Q: The target is GDP-mannose pyrophosphatase from Saprospiraceae bacterium, and the binder is a 64-residue miniprotein.
Target sequence: MSTEEDTNASVIKPWDLVRSESGPDLPLFEVELRHMKNPRNQSLLKAVVLKCADTVNVVALTPAKALILVDQFRFGINEVISELPAGLIDDGEEPLEAAKRELLEETGYVADRWIYAGSSYLNPAYVNNKCHHYLALNAVRISDPKLDSTEDVSVRIINDFTAQGLFEQDVIIDAIGVAALSKIRSHLPPSQ
Starting binder sequence: MESLLREIAELIDEVGEDFSDEELRVIVRYFLKEYMKENGLDDDEVEEQLEDLFERLKRILREN

Co-folded model of the target and the binder:
């Protein structure tokens, strides 16, 4: 059979696309129904792919090293939770510009140092977008939040935190928030 | 530059918060970078002007 001992290679092959069709017209997502052929056994599968814009989120710290979060109601779990400031990247907008805009719009804060910490896929099993993660340092509030009619968001400030503590105490419970905090740790002192 | 600093001072009064010197420097830096960007100017020189503009802002704030 193969050179499975090669630690850099996978024996899994991409499936062949037989054809594609549009699914239901939905807000937020474009739905693609992909008819795929399994390379192992030639069976056919109709796979659902949800297409949407990439997002950003921001680990924003004040000069006092307090973390800026937002509280909002999430339809998917029918609960209010705390999350990092975040939003969709607009057409033609660079990820960093989106991160600055979302921080200002949702919280009223600006920051003077920005560090890109990479990206994470939301759910590659059936969603094609990813989130770009930013660390924003020396965040200062210069306005009230500027929310549109579809938003209801309040600012929450967390003092004296560690990423580990936020996870263990369930302050941050969304996977993309956990990913952002995990990825920015290499840019912080060990006690953060 | 004087008009920019007075606009910043007005914004600070509207926000109504007591900003530390460190926070004021962040605010000045932010608006100076936006000013440079809006005017197609290279913002590499922002740090050269920052301390002077920050001290001038503090003077304006004390006058109000």
């Amino acid at each position: 059979m193969s050179t499975e001992e090669d630690t850099n290679a996978s024996v899994i092959k991409p499936w062949d696309l037989v054809r594609s069709e549009s699914g239901p017209d939905l807000p937020l997502f474009e739905v693609e129904l992909r008819h795929m052929k399994n390379p192992r056994n030639q069976s056919l599968l109709k796979a659902v792919v949800l297409k949407c814009a990439d997002t950003v989120n921001v680990v924003a710290l004040t000069p006092a090293k307090a973390l800026i979060l937002v509280d909002q109601f999430r339809f998917g779990i029918n609960e209010v939770i705390s999350e990092l400031p975040a939003g969709l990247i607009d057409d033609g907008e660079e990820p960093l510009e989106a991160a600055k805009r979302e921080l200002l719009e949702e919280t009223g804060y600006v920051a003077d140092r920005w560090i890109y910490a990479g990206s994470s896929y939301l759910n590659p099993a059936y969603v094609n977008n990813k989130c770009h993660h930013y660390l924003a340092l020396n965040a200062v509030r210069i306005s009230d939040p500027k929310l549109d009619s579809t938003e209801d968001v309040s600012v929450r400030i967390i003092n004296d935190f560690t990423a580990q503590g936020l996870f263990e105490q369930d302050v941050i419970i969304d996977a993309i928030g956990v990913a952002a905090l995990s990825k920015i740790r290499s840019h912080l002192p060990p006690s953060q | 530059m004087e008009s920019l600093l007075r606009e910043i001072a007005e914004l600070i009064d509207e926000v109504g918060e007591d900003f530390s010197d460190e926070e004021l420097r962040v605010i000045v830096r932010y608006f100076l970078k936006e000013y440079m960007k809006e005017n197609g100017l290279d913002d590499d020189e922002v740090e050269e002007q920052l301390e002077d503009l920050f001290e001038r802002l503090k003077r304006i704030l004390r006058e109000n």
Every structure and every effect on binding discussed here is computed; none has been measured. Take the first edit, valine 26 to leucine, in the binder's helix 2. Does it reduce the binder's affinity for the target?

A: Yes, it is predicted to reduce it. Val26 sits against the target's Asp112 and Val140. With Leu26, the model no longer settles on a clear way for the binder to dock. Leucine is slightly larger than valine, so the space here may be too tight for it. The working design keeps Val26.

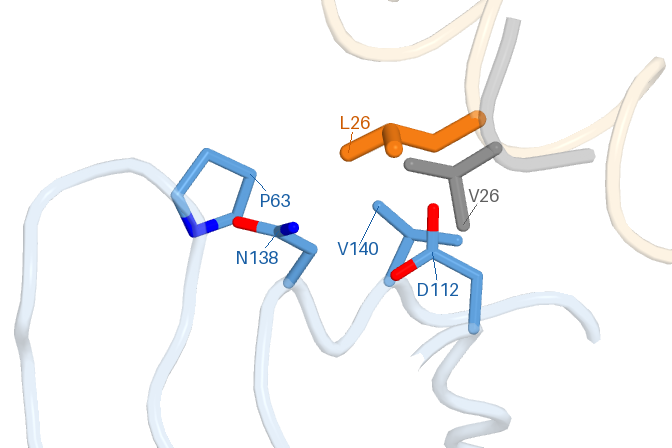
Valine 26 to leucine, with the old side chain in gray, the new one in orange and the target's Pro63, Asp112, Asn138 and Val140 in blue. Each close-up shows one of several predicted models, with close polar atoms joined by dashes; the text counts only contacts that most of the models share.

Q: The next step makes three edits in helix 2: glutamate 22 to glutamine, isoleucine 27 to arginine and arginine 29 to tyrosine. Do they make this binder stickier to the target?

A: No, much less sticky, according to the prediction. In the working design, Glu22 lies on the target's Pro63, Ile27 covers Val140 and Ile142, and Arg29 forms a salt bridge with Asp112. None of these contacts can be relied on in the variant, whose docking is unclear. A likely reason is that the trio puts a charge among greasy residues and removes the one that answered Asp112, though the edits can't be judged separately. All three are dropped.

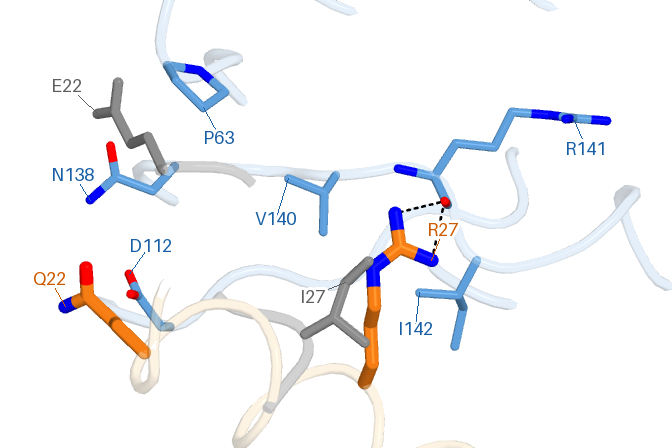
Isoleucine 27 to arginine and glutamate 22 to glutamine, near the target's Pro63, Asp112, Asn138, Val140, Arg141 and Ile142.

Q: Now four edits: glutamate 17 to proline and phenylalanine 19 to glutamine in the loop after helix 1, plus glutamate 23 to lysine and lysine 37 to isoleucine in helix 2. Would they hurt how this binder sticks to the target?

A: Yes, they're predicted to hurt badly. Before the change, Glu17 pairs with the target's Arg141, Phe19 and Glu23 rest on Val140, and Lys37 just reaches Glu97. Afterwards the model finds no dependable placement. Two of the edits remove charges that suit their target partners, which may contribute, but the step doesn't show which edit matters most. The working design is unchanged.

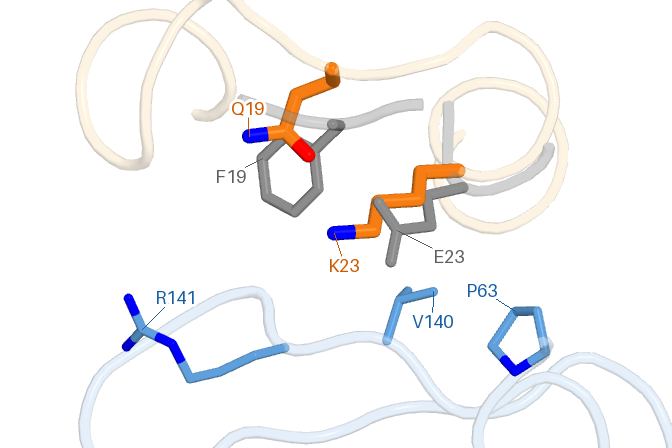
Glutamate 23 to lysine and phenylalanine 19 to glutamine, near the target's Pro63, Val140 and Arg141.

Q: Suppose glutamate 23, in helix 2, were changed to leucine and nothing else. Would this binder become a poorer binder of the target?

A: Yes, a poorer one is expected. Glu23 lies against the target's Val140, and with Leu23 the predicted docking becomes uncertain. Leucine should be at ease beside a greasy valine, so the contacts don't explain this loss. Glu23 stays.

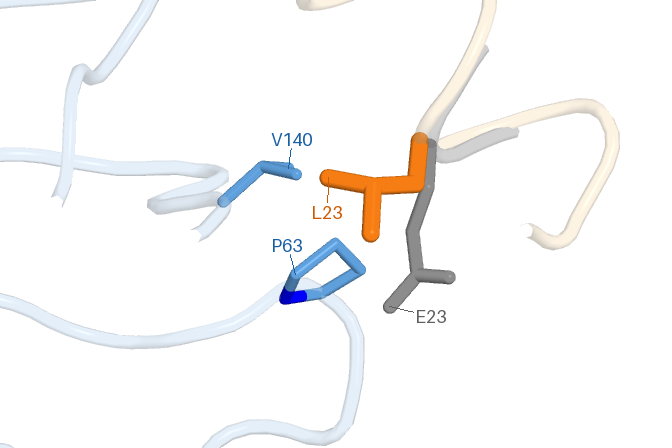
Glutamate 23 to leucine, with the variant laid onto the earlier design's pose, near the target's Pro63 and Val140.

Q: The next four edits are glutamate 17 to tyrosine and phenylalanine 19 to glutamine in the loop, with glutamate 22 to asparagine and phenylalanine 31 to histidine in helix 2. Do they reduce the binder's affinity for the target?

A: Yes, the model expects them to reduce it. Glu17's salt bridge with Arg141 is given up, as are the contacts of Phe19 with Val140, Glu22 with Pro63 and Phe31 with Ile142, and no clear docking replaces them. Swapping two greasy rings for more polar side chains probably weakens the grip on Val140 and Ile142, but the four edits can't be told apart. None is kept.

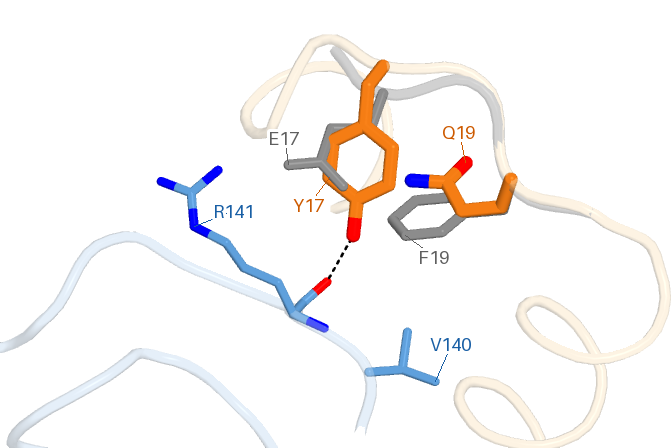
Glutamate 17 to tyrosine and phenylalanine 19 to glutamine, near the target's Val140 and Arg141.

Q: Next come leucine 11 to proline in helix 1, and tyrosine 30 to glutamine with phenylalanine 31 to histidine in helix 2. Do these make the binder stickier?

A: No, far less sticky, by prediction. Tyr30 covers the target's Val110 and Ile142, Phe31 also meets Ile142, and Leu11 only grazes it. The variant has no well-defined bound position. Proline tends to break helices, and the other two edits cut greasy surface facing Ile142, so either could be to blame. The working design stands.

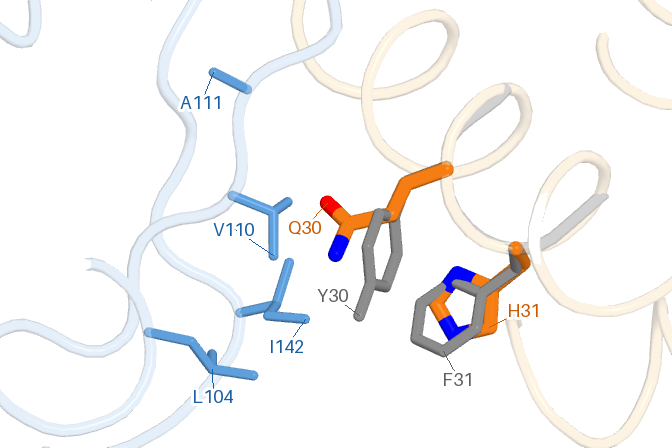
Tyrosine 30 to glutamine and phenylalanine 31 to histidine, with the variant laid onto the earlier design's pose, near the target's Leu104, Val110, Ala111 and Ile142.

Q: Another four: glutamate 17 to lysine and phenylalanine 19 to lysine in the loop, glutamate 22 to isoleucine and glutamate 23 to valine in helix 2. Would they hurt how this binder sticks to the target?

A: No, there is likely no real effect. Ile22 still touches Pro63 and Val23 still touches Val140, but Lys17 and Lys19 make no lasting contact, and Val15 and Ile27 lose theirs with Ile142. Lys17 carries the same charge as Arg141, so losing that salt bridge makes sense. Something in the set may offset these losses, though the contacts don't show what. With no gain, the edits aren't carried forward.

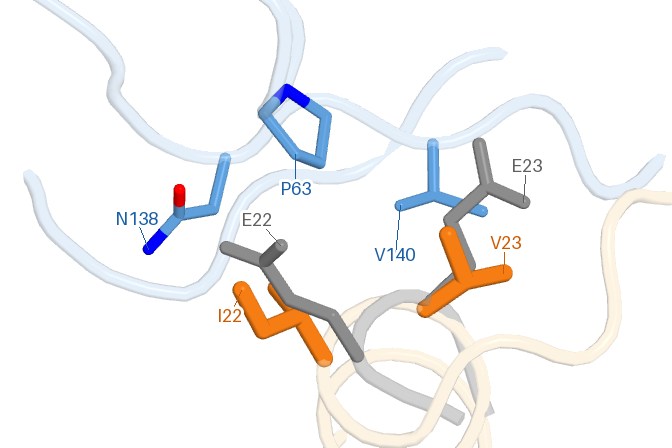
Glutamate 22 to isoleucine and glutamate 23 to valine, near the target's Pro63, Asn138 and Val140.

Q: Suppose leucine 11, in helix 1, were tyrosine. Would this binder become a poorer binder of the target?

A: Yes, a poorer one, the model suggests. Leu11 sits at the edge of the contact with Ile142, and with Tyr11 the docking is no longer well defined. Tyrosine is bulkier and more polar, which may suit this spot less well. Leu11 remains.

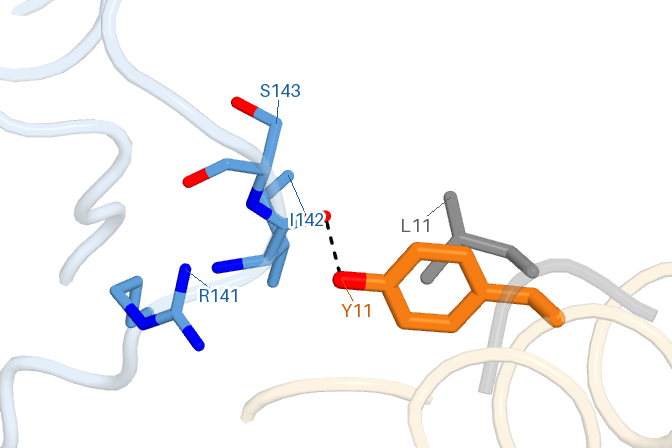
Leucine 11 to tyrosine, near the target's Arg141, Ile142 and Ser143.

Q: Glutamate 22 in helix 2 now becomes phenylalanine, on its own. Does that reduce the binder's affinity for the target?

A: No, it is predicted to raise it. Glu22 touches only Pro63, whereas Phe22 keeps that contact and also reaches Asn138. A broad aromatic ring probably covers the proline better than a charged chain does. As the only edit, it earns the credit, and Phe22 joins the working design.

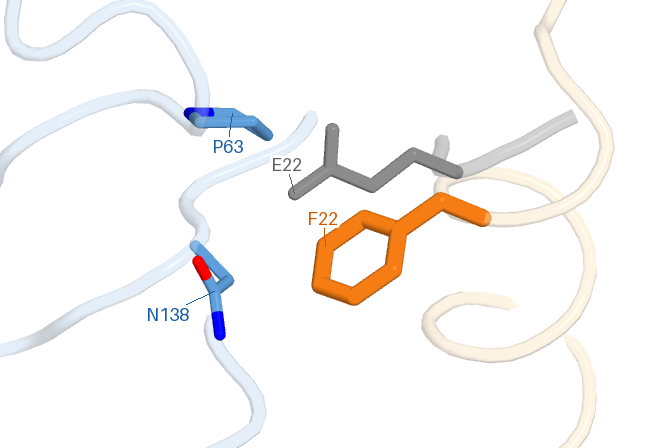
Glutamate 22 to phenylalanine, near the target's Pro63 and Asn138.

Q: From there, the next step combines phenylalanine 19 to isoleucine in the loop with phenylalanine 22 to leucine, glutamate 23 to lysine and tyrosine 30 to isoleucine in helix 2. Is the binder stickier?

A: No, much less sticky, on the model's reckoning. Phe19 and Glu23 lose their dependable contact with Val140, Phe22 its hold on Pro63 and Asn138, and Tyr30 its place on Val110 and Ile142. Three aromatic rings go at once, which may leave these surfaces poorly covered, but the step doesn't isolate any one of them. The working design keeps all four original residues.

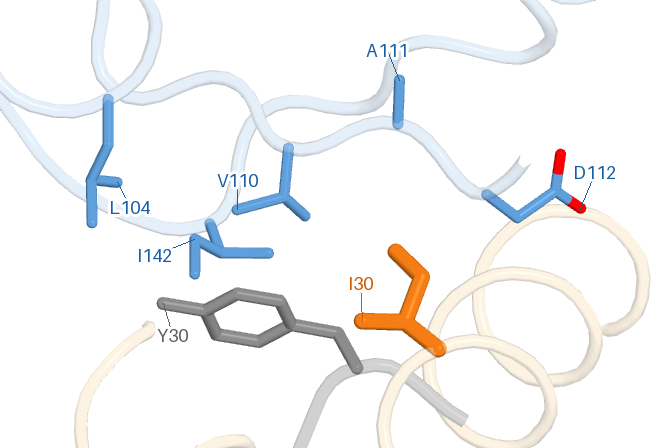
Tyrosine 30 to isoleucine, near the target's Leu104, Val110, Ala111, Asp112 and Ile142.

Q: Now leucine 11 to valine and valine 15 to methionine, both in helix 1, with lysine 33 to arginine in helix 2. Would these hurt how the binder sticks to the target?

A: No, they should help, by prediction. Val11 keeps Leu11's contact with Ile142. Met15 touches Ile142 as Val15 did, and adds Arg141 and Ser143. Lys33 had no steady partner, while Arg33's side chain hydrogen-bonds to the backbone of Asp112. Methionine's longer chain plausibly explains its wider reach, but the gain belongs to the three edits together. All are carried forward.

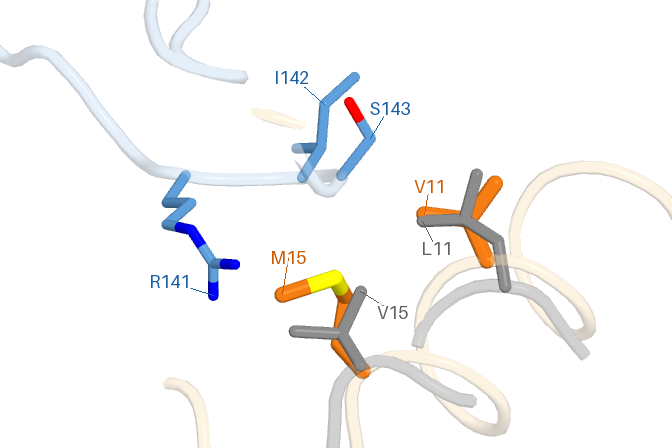
Valine 15 to methionine and leucine 11 to valine, near the target's Arg141, Ile142 and Ser143.

Q: Suppose serine 20 in the loop became aspartate, phenylalanine 22 in helix 2 became valine, and leucine 57 in helix 3 became valine. Would this be a poorer binder of the target?

A: Yes, a poorer one is predicted. Val22 still meets Pro63 but no longer Asn138, as might be expected of a smaller side chain. Met15 loses Arg141 and Ser143, and Phe31 loses Ile142, while Val26 picks up Val110 and Ala111. Residues 20 and 57 touch nothing on the target before or after. Phe22's replacement is a reasonable suspect, not a proven one. The working design doesn't change.

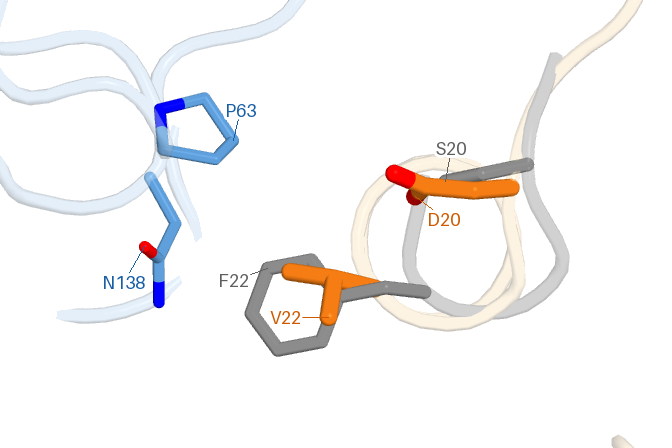
Phenylalanine 22 to valine and serine 20 to aspartate, near the target's Pro63 and Asn138.

Q: Leucine 53, in helix 3, is changed to arginine alone. Does this reduce the binder's affinity for the target?

A: Yes, the prediction is that it does. Neither Leu53 nor Arg53 has a steady contact with the target, so the interface offers no explanation. Leu53 stays for now.

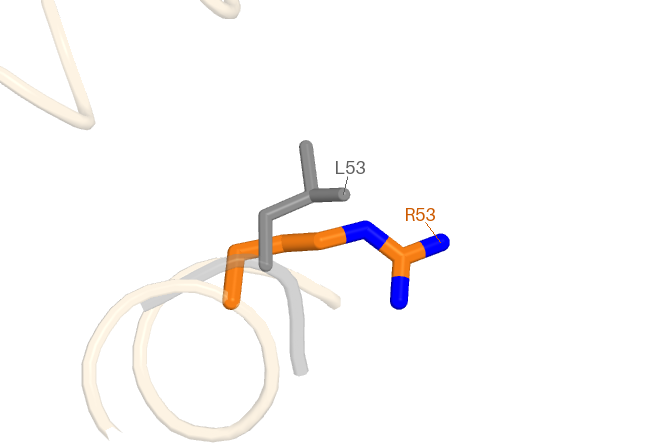
Leucine 53 to arginine, with no target residue close enough to be drawn.

Q: The next set is phenylalanine 19 to tyrosine in the loop, with phenylalanine 22 to tryptophan, tyrosine 30 to phenylalanine and arginine 33 to histidine in helix 2. Does it make the binder stickier?

A: No, less sticky, the model indicates. Yet Tyr19 stays on Val140 and adds a side-chain hydrogen bond to the backbone of Arg141. Trp22 still meets Pro63 and Asn138, and Phe30 still covers Val110 and Ile142. The visible loss is at 33, where His33 lacks Arg33's hydrogen bond to Asp112. That may be the cause, though the edits came together. None is adopted.

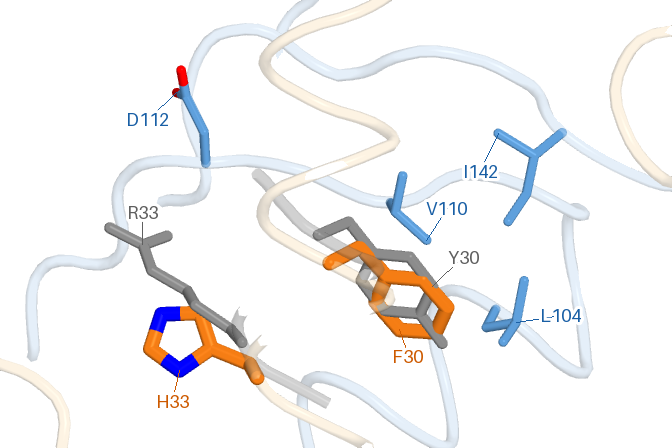
Tyrosine 30 to phenylalanine and arginine 33 to histidine, near the target's Leu104, Val110, Asp112 and Ile142.

Q: Lysine 37, in helix 2, is changed to asparagine by itself. Would that hurt how this binder sticks to the target?

A: Yes, it's predicted to hurt. Lys37 forms a salt bridge with the target's Glu97, and Asn37 makes no steady contact. Asparagine has no charge to offer the glutamate, which probably accounts for the loss. Lys37 is retained.

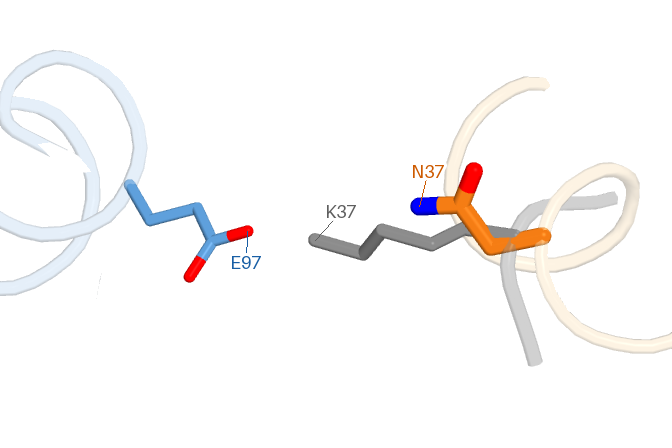
Lysine 37 to asparagine, near the target's Glu97.

Q: Suppose phenylalanine 19 in the loop became tyrosine, along with three edits in helix 3: valine 46 to alanine, leucine 53 to arginine and arginine 62 to alanine. Would this become a poorer binder of the target?

A: No, a better one, by prediction. Tyr19 keeps Val140 and again gains the hydrogen bond to Arg141's backbone, which its added hydroxyl makes possible. The helix 3 residues touch nothing on the target before or after. Tyr19 is thus the only edit with a visible benefit at the interface, but the others could matter in ways the contacts don't show. All four enter the working design.

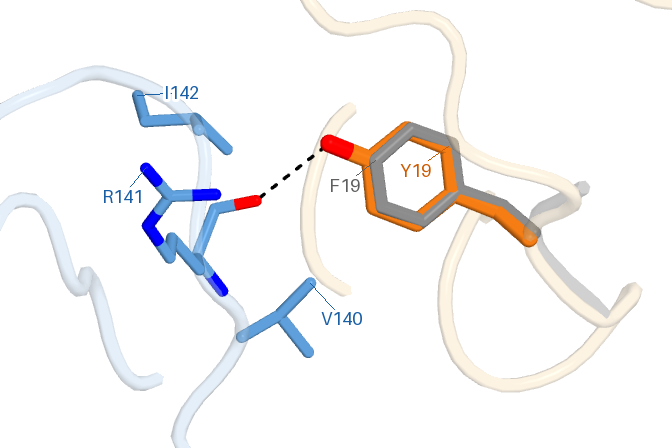
Phenylalanine 19 to tyrosine, near the target's Val140, Arg141 and Ile142.

Q: From that design, tyrosine 19 in the loop goes to tryptophan, and in helix 2 phenylalanine 22 goes to histidine, arginine 33 to histidine and lysine 37 to tyrosine. Do these reduce the binder's affinity for the target?

A: Yes, they are predicted to reduce it greatly. At stake are Tyr19's and Arg33's hydrogen bonds to the target's backbone, Phe22's contacts with Pro63 and Asn138, and Lys37's salt bridge with Glu97. The variant shows no settled docking. Losing Lys37's charge probably contributes, but the share of each edit is unknown. The working design remains as it was.

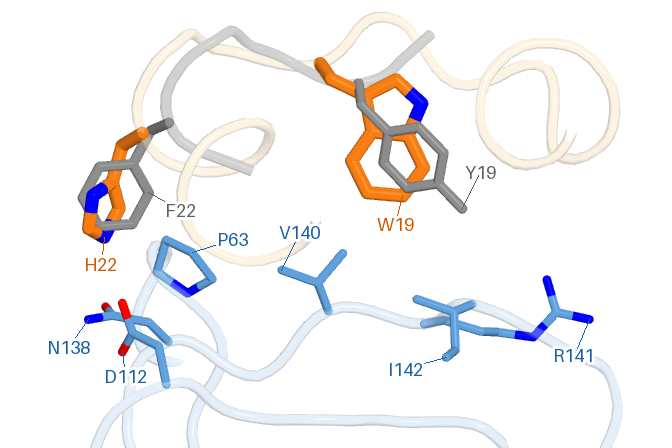
Phenylalanine 22 to histidine and tyrosine 19 to tryptophan, near the target's Pro63, Asp112, Asn138, Val140, Arg141 and Ile142.

Q: Which design comes out best overall?

A: The one carrying Val11, Met15, Tyr19, Phe22, Arg33, Ala46, Arg53 and Ala62. It is predicted to bind far better than the starting design, and its modelled interface is well defined.
Final binder sequence: MESLLREIAEVIDEMGEDYSDFELRVIVRYFLREYMKENGLDDDEAEEQLEDRFERLKRILAEN

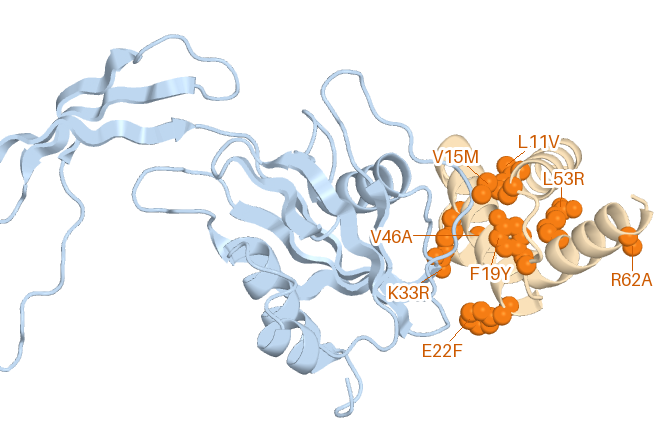
The whole final complex, with the target in pale blue, the binder in pale orange and the side chains that differ from the start as orange spheres.

Q: What, then, does this target want from a binder?

A: The predictions favor a greasy center with matched charges around it. Val11, Met15, Ile27, Tyr30 and Phe31 gather on Ile142, with Tyr30 also on Val110. Sets of edits that put polar or charged side chains at 27, 30 or 31 all fare worse. Position 26 favors valine over the larger leucine, and position 11 favors a small greasy residue over tyrosine.

Position 22 favors phenylalanine, for Pro63 and Asn138. That edit is tested alone; the smaller, polar and other aromatic replacements are tested only in groups, and none of those groups gains. At 19, an aromatic residue on Val140 looks useful, and tyrosine adds a hydrogen bond, though its benefit is never isolated. Position 23 favors glutamate over leucine, for reasons the contacts don't reveal.

For charge, the clearest case is Lys37, which answers Glu97 and is missed when it alone is replaced. Arg29 with Asp112 follows the same logic, and Arg33 adds a hydrogen bond there, but both rest on grouped edits. Glu17 suits Arg141, yet one set without that salt bridge comes out about even, so it may not be essential. Glu34 sits near Glu97 with the same charge, a possible weak spot that no edit tests.

What to avoid, then, is charge or lost bulk in the greasy center, and the loss of a positive charge facing Glu97. Helix 3 calls for caution: arginine at 53 looks harmful alone but is part of a set that gains, and no contact explains either result.